Designing a minibinder against a TonB C-terminal domain-containing protein, substitution by substitution

The target is a TonB C-terminal domain-containing protein from Flavobacteriaceae, and the binder is a small 89-residue protein.

Target sequence: MNIRNLNFLIFLMALPFLSNGQIPKGHFLDSDGEIKPFKQEKKGLYHYAILSEQPFENNCPKKQSQKKKIICIEDSLSDMLHKKLNLESDYKGRVYIYLTVNEEAEIEDINVTSYPNSDEINGLVENATKELPFKSATYEDKIVKARLWTFLALE

Starting binder sequence: MTEEELDKLTKIAEKALPEIVEESPLVKAAKVKLVGPNFDDIIMFRIDIETAKGNDSLAFIAVKPGSDEDKVIEAFKKIVEDSAIESLQ

The two are predicted to dock like this:
Amino acid sequence: MNIRNLNFLIFLMALPFLSNGQIPKGHFLDSDGEIKPFKQEKKGLYHYAILSEQPFENNCPKKQSQKKKIICIEDSLSDMLHKKLNLESDYKGRVYIYLTVNEEAEIEDINVTSYPNSDEINGLVENATKELPFKSATYEDKIVKARLWTFLALE
Amino acid sequence: MTEEELDKLTKIAEKALPEIVEESPLVKAAKVKLVGPNFDDIIMFRIDIETAKGNDSLAFIAVKPGSDEDKVIEAFKKIVEDSAIESLQ
Repeated sequence: MNIRNLNFLIFLMALPFLSNGQIPKGHFLDSDGEIKPFKQEKKGLYHYAILSEQPFENNCPKKQSQKKKIICIEDSLSDMLHKKLNLESDYKGRVYIYLTVNEEAEIEDINVTSYPNSDEINGLVENATKELPFKSATYEDKIVKARLWTFLALE
Repeated sequence: MTEEELDKLTKIAEKALPEIVEESPLVKAAKVKLVGPNFDDIIMFRIDIETAKGNDSLAFIAVKPGSDEDKVIEAFKKIVEDSAIESLQ
């Protein structure tokens, strides 16, 4: 084995650790108890945790740990929604929001679930979400679809 | 999905984390956050992990309501420890 080939092999073994923009690991526990990759991103849909530019205006610092970035983005979206809803409702509960923002900065999919369930609050939250200042998200300089999640505790 | 199903699964997830923190020398702390149910009746959790060396790590797990409690606990423990190992490498 020559020295050049050994150095090349060592470099190749290190490439996974040098990957930029590492994707947070998603797991799905199936009915048989097997852990499988969670594959929502297969169709050009990108998790907000790995985006270069988020699909909405925010003030989250770009230079921080992956965990802090994800928390900041979730909190930023939640805070904007809280401000809209606290002026319009006396509902008290937990509300979960999932949405997809497409390449044209439009909401493509949205799911709002409230506990206790309220069709009225689900509609109000959906409407408030649609009013947010969405923009196109990017990943490595490419415009992409983005999946966002957030949670509201309404008092 | 019902609020009772959501709460039950959240309690199962919260039960698993102290166990792996006690059992694994690599995991200093683990905390679960319910990201929420999605459109397909799948419950998504984010697991915030601190390793024994102080590294931050996180993982996501999707679970269906009615999943077997012991299998959910084992899955959370494995995912937490695997995530800690990977972040230390």

Nothing here was measured: the structures are modelled, and each gain or loss in binding reflects how a structure prediction model rates that variant's interface.

1. The first design carries two substitutions, M44->Q and A62->K, both on binder strands. In the starting design, M44 packs against the target's F38. A62 pairs backbone to backbone with the target's H27 and L29 and rests on F28 and F38. The predicted effect is positive, so Q44 and K62 are carried forward. Q44 now hydrogen-bonds to the target's Y98 and packs on W149, while K62 keeps the strand pairing and adds a salt bridge to E41. A likely reason is that polar and charged side chains find partners here that methionine and alanine could not use, though the two changes were not separated.

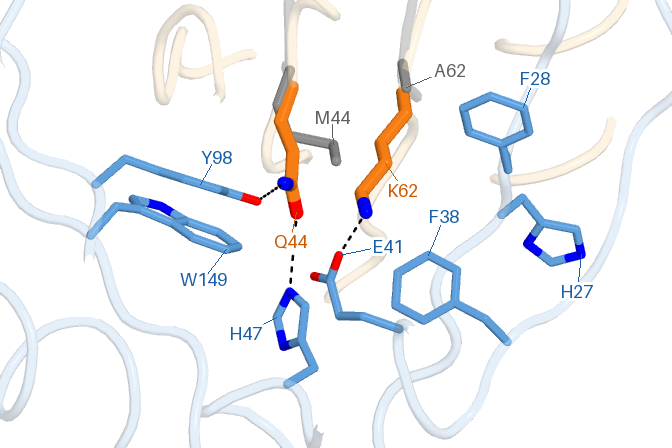
Close-up of M44->Q and A62->K, with the old side chains in gray, the new ones in orange and the target's residues, including F38, E41, Y98 and W149, in blue. In every panel, a dashed line is a polar contact in that particular model; the text follows the consensus of the predictions, so the two can differ.

2. Next comes D56->Y, on the third binder strand. D56 forms a salt bridge with the target's K67, packs against it, and also hydrogen-bonds to S65. The substitution is computed to be unfavorable, and D56 stays. In the model, Y56 makes only slight contact with K67 and none with S65. The probable cause is the loss of a negative charge facing a lysine, which tyrosine's ring does not replace.

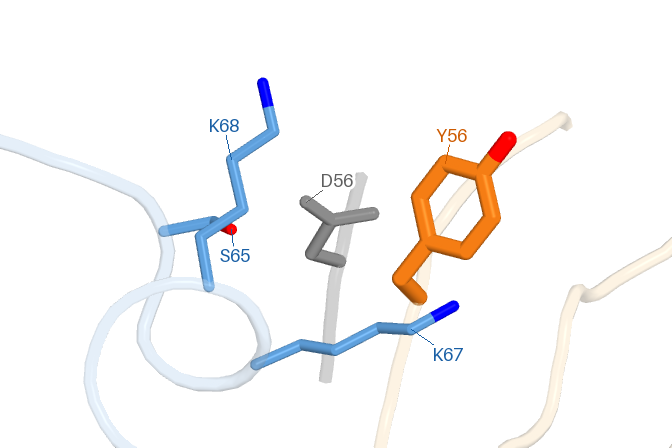
Close-up of D56->Y beside the target's S65, K67 and K68.

3. The third design changes I79->R on the binder's second helix. I79 packs on the target's H27. This variant is predicted to bind far more weakly, and I79 is kept. The model no longer settles on a reliable arrangement of the two proteins, so there are no new contacts to interpret. One plausible reading is that a long, charged side chain is a poor substitute for a compact, greasy one at this spot.

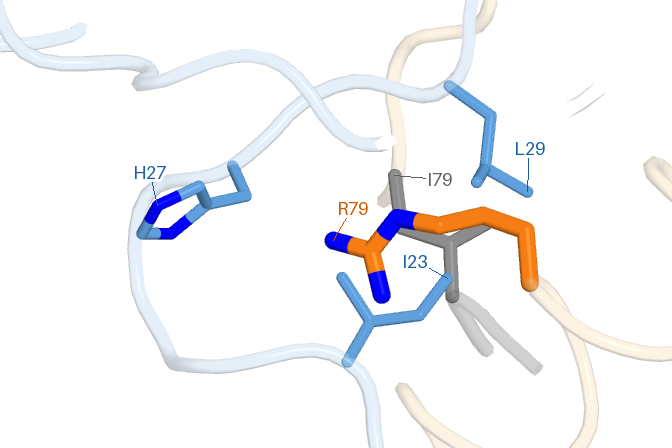
Close-up of I79->R near the target's I23, H27 and L29.

4. Three substitutions arrive together: L6->V on the first helix, L26->V in a loop, and R46->W on the second strand. L6 packs on the target's Y115, L26 on the target's F8, and R46 holds a salt bridge with E74. The result is a large predicted loss, and all three original residues remain. Once again the model offers no trustworthy placement. Tryptophan cannot keep the charge pairing with E74, which may contribute, but nothing here separates that change from the two leucine trims.

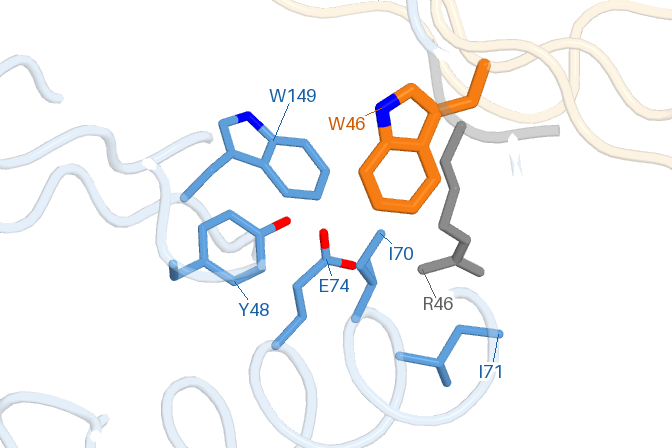
Close-up of R46->W near the target's Y48, I70, I71, E74 and W149.

5. This design pairs F39->L, on the first strand, with A75->F, on the second helix. F39 spreads over the target's Y98, D109, I110, N111 and R147, while A75 sits against I35. The pair is predicted to bind more weakly than the best design so far, and neither is adopted. L39 keeps only Y98 and N111. F75 reaches more of the target, touching H27, F28, L29 and I35, yet the backbone hydrogen bond from the binder's N38 to N111 disappears. The smaller side chain at 39 may explain part of the loss, but the blame cannot be divided with confidence.

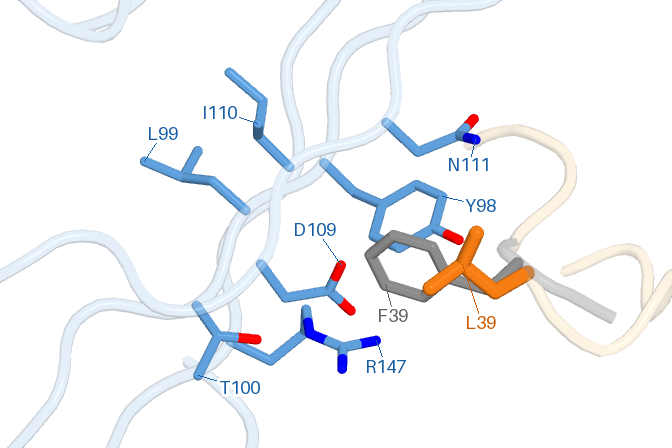
Close-up of F39->L among the target's Y98, D109, I110, N111 and R147.

6. The sixth design combines E3->R on the first helix, N38->Q on the first strand and A59->V on the third. E3 pairs with the target's R94 and packs on Y115; N38 packs on Y98, with its backbone hydrogen-bonded to N111; A59 hardly meets K25. Together they are computed to be unfavorable, and the best design so far stands. R3 still packs on Y115 but loses the salt bridge, Q38 keeps the contacts of N38, and V59 adds only a light touch on H27. Placing arginine near the target's R94 sets like charge against like, a reasonable suspect that this combined test cannot confirm.

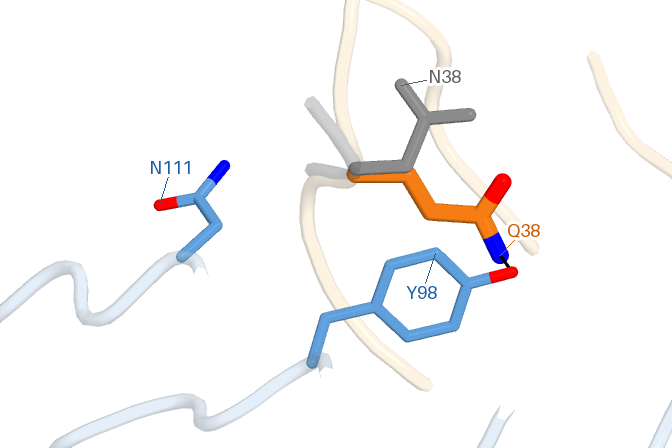
Close-up of N38->Q beside the target's Y98 and N111.

7. A single substitution follows, V35->L on the first strand, where V35 packs against the target's W149. The change gives a predicted gain, and L35 is carried forward. L35 still packs on W149, and its backbone now hydrogen-bonds to both Y98 and W149; elsewhere, the binder's K78 lets go of the target's I35. The larger greasy side chain probably suits the broad aromatic face of the tryptophan.

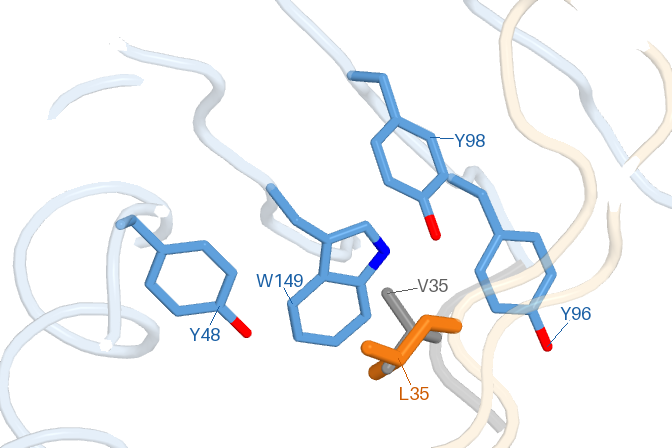
Close-up of V35->L near the target's Y48, Y96, Y98 and W149.

8. I61->W tests the third strand. I61 has only a glancing contact with the target's H27. The substitution is predicted to bind more weakly, and I61 stays. W61 does little more than graze L29, while the whole binder shifts on the target: E3 loses its salt bridge with R94 and N38 leaves Y98, although K33 gains a salt bridge with E74. Tryptophan's bulk may force that shift without earning a useful contact in return.

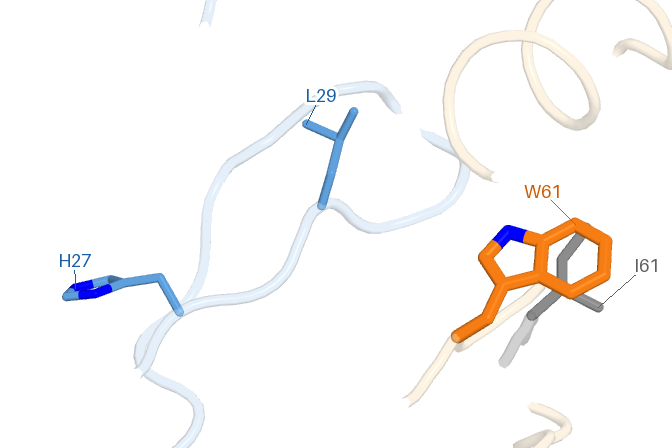
Close-up of I61->W near the target's H27 and L29.

9. Two substitutions come next: D48->T on the second strand and K64->Q in a loop. D48 packs on the target's K67 and K64 on F28. The predicted effect is essentially neutral, so neither is adopted. T48 still packs on K67, and Q64 stays on F28 while its side chain hydrogen-bonds to the backbone of S31. Around them, F39 gives up Y98 and D109. The new contact and the lost ones may offset each other, but the contacts do not settle the matter.

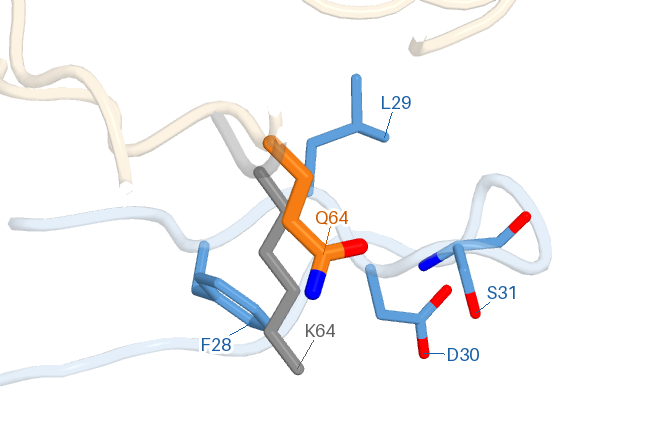
Close-up of K64->Q near the target's F28, L29, D30 and S31.

10. This design rewrites a short stretch with N38->Q, F39->P and D40->E. N38 packs on the target's Y98, hydrogen-bonds to R147, and bonds through its backbone to N111. F39 covers Y98, D109, I110, N111 and R147, and D40 has no lasting contact. The trio is computed to be favorable, and all three are carried forward. Q38 remains on Y98 and hydrogen-bonds to E41, P39 keeps Y98 and R147 but drops the rest, and E40 still touches nothing steadily. Fewer contacts with a better prediction suggests that proline's rigidity could help, but the gain belongs to the three together.

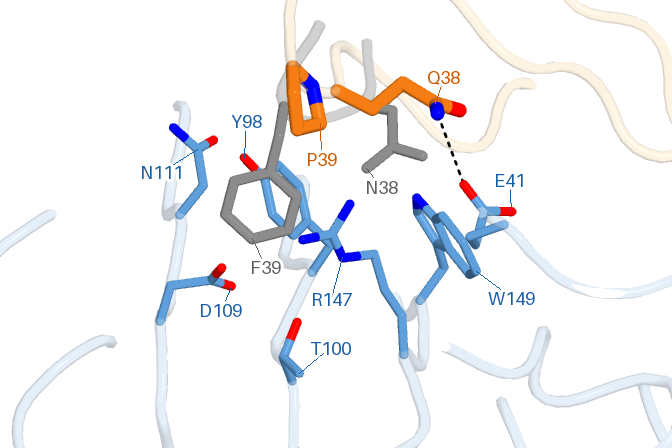
Close-up of N38->Q and F39->P among the target's E41, Y98, N111, R147 and W149.

11. Position 79 returns with I79->A, again starting from an isoleucine packed on the target's H27. The prediction barely moves, and I79 is retained. A79 still packs on H27, while nearby Q38 exchanges its contacts with E41 and Y98 for W149. A small, uncharged side chain seems to be tolerated here, consistent with the idea that arginine's charge or length was the difficulty.

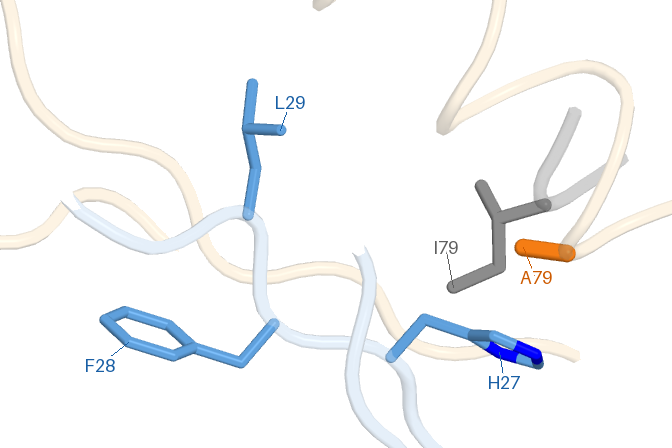
Close-up of I79->A beside the target's H27, F28 and L29.

12. Here R46->K on the second strand joins L58->P on the third. R46 has its salt bridge with the target's E74, and L58 packs on Q66, K67 and I70. The pair brings a predicted loss, and both originals stay. K46 preserves the salt bridge, while P58 trades Q66 for P24. Proline is often disruptive within a strand, so it is the likelier culprit, though the two were not tested apart.

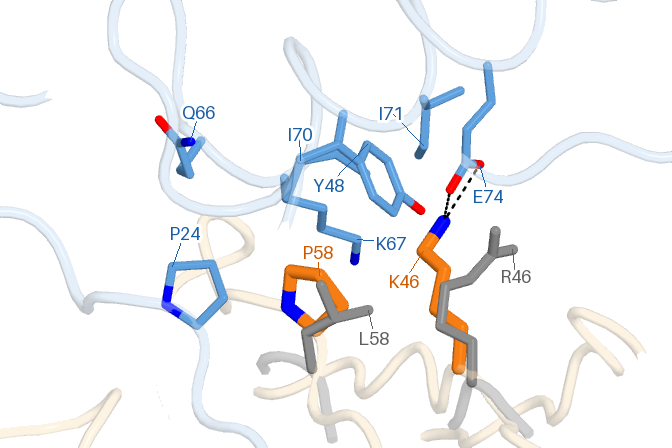
Close-up of R46->K and L58->P near the target's P24, Q66, K67, I70 and E74.

13. I61->V on the third strand is combined with K64->Q in the adjoining loop. I61 has no steady contact with the target, and K64 only brushes S31. Predicted binding is practically unchanged, so the best design so far is kept. V61 lightly meets H27 and L29. Q64 packs on F28, D30 and S31 and pairs through its backbone with L29, but P39 loses R147. Why the added contacts bring no gain is not evident from the model.

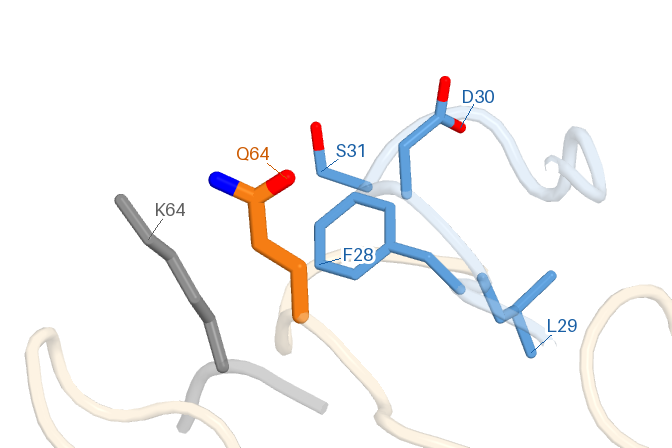
Close-up of K64->Q near the target's F28, L29, D30 and S31.

14. E86->L lies toward the end of the second helix, where E86 has slight contact with the target's K25. This one is computed to be neutral, and E86 remains. L86 meets Q22, I23 and K25, all just as lightly. With so little contact before or after, the position probably has little influence.

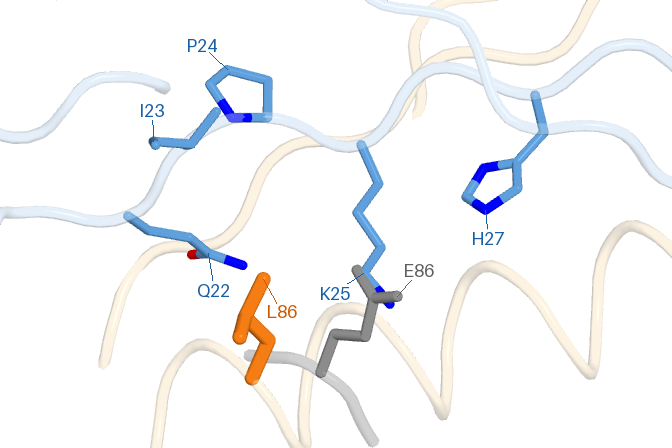
Close-up of E86->L near the target's Q22, I23, P24, K25 and H27.

15. I79->K places a lysine where isoleucine packs on the target's H27. It is predicted to bind more weakly, and I79 stays. K79 finds no lasting partner, and two backbone pairings on the neighboring strand vanish, F60 with H27 and K62 with L29. As with arginine, a long charged side chain appears ill-suited to this spot.

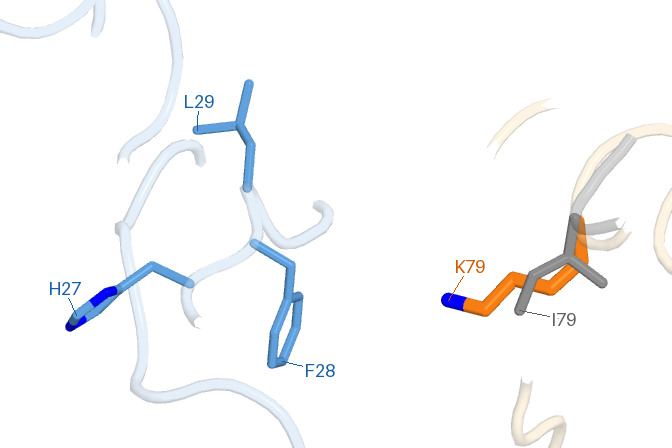
Close-up of I79->K beside the target's H27, F28 and L29.

The best design overall is therefore the one reached with the tenth design. It carries M44->Q, A62->K, V35->L, N38->Q, F39->P and D40->E, and is predicted to bind far more tightly than the starting design.

Final binder sequence: MTEEELDKLTKIAEKALPEIVEESPLVKAAKVKLLGPQPEDIIQFRIDIETAKGNDSLAFIKVKPGSDEDKVIEAFKKIVEDSAIESLQ

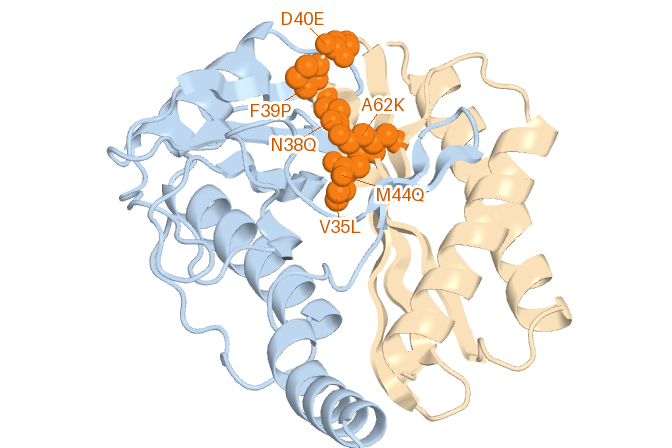
The whole final complex, with the target in pale blue, the binder in pale orange and the side chains that differ from the start shown as orange spheres.

What this target wants from a binder

The predictions favor matching the target's charges. Acidic residues at binder positions 3 and 7 face R94, and aspartate at 56 faces K67; losing that aspartate was unfavorable by itself. A basic residue at 46 answers E74, and lysine at 62 answers E41, though its benefit was seen only alongside Q44.

They also favor greasy side chains against the target's aromatic patches. Leucine at 6 packs on Y115, leucine at 34 on Y96, and leucine at 35 on W149, where it did better than valine. Leucine at 58 lies over K67 and I70. Beside Y98, glutamine at 38 and proline at 39 work as part of a set with glutamate at 40; glutamine at 38 also appeared in an unfavorable combination, so it is no guarantee alone.

The backbones of F60 and K62 pair with H27 and L29, and changes nearby should leave that pairing intact. At 79, isoleucine and alanine are predicted to serve about equally well, while arginine and lysine are best avoided. Tryptophan at 61 is also unfavorable, and proline at 58 is suspect. Positions 48, 64 and 86 look permissive, so they are less promising places to seek a gain.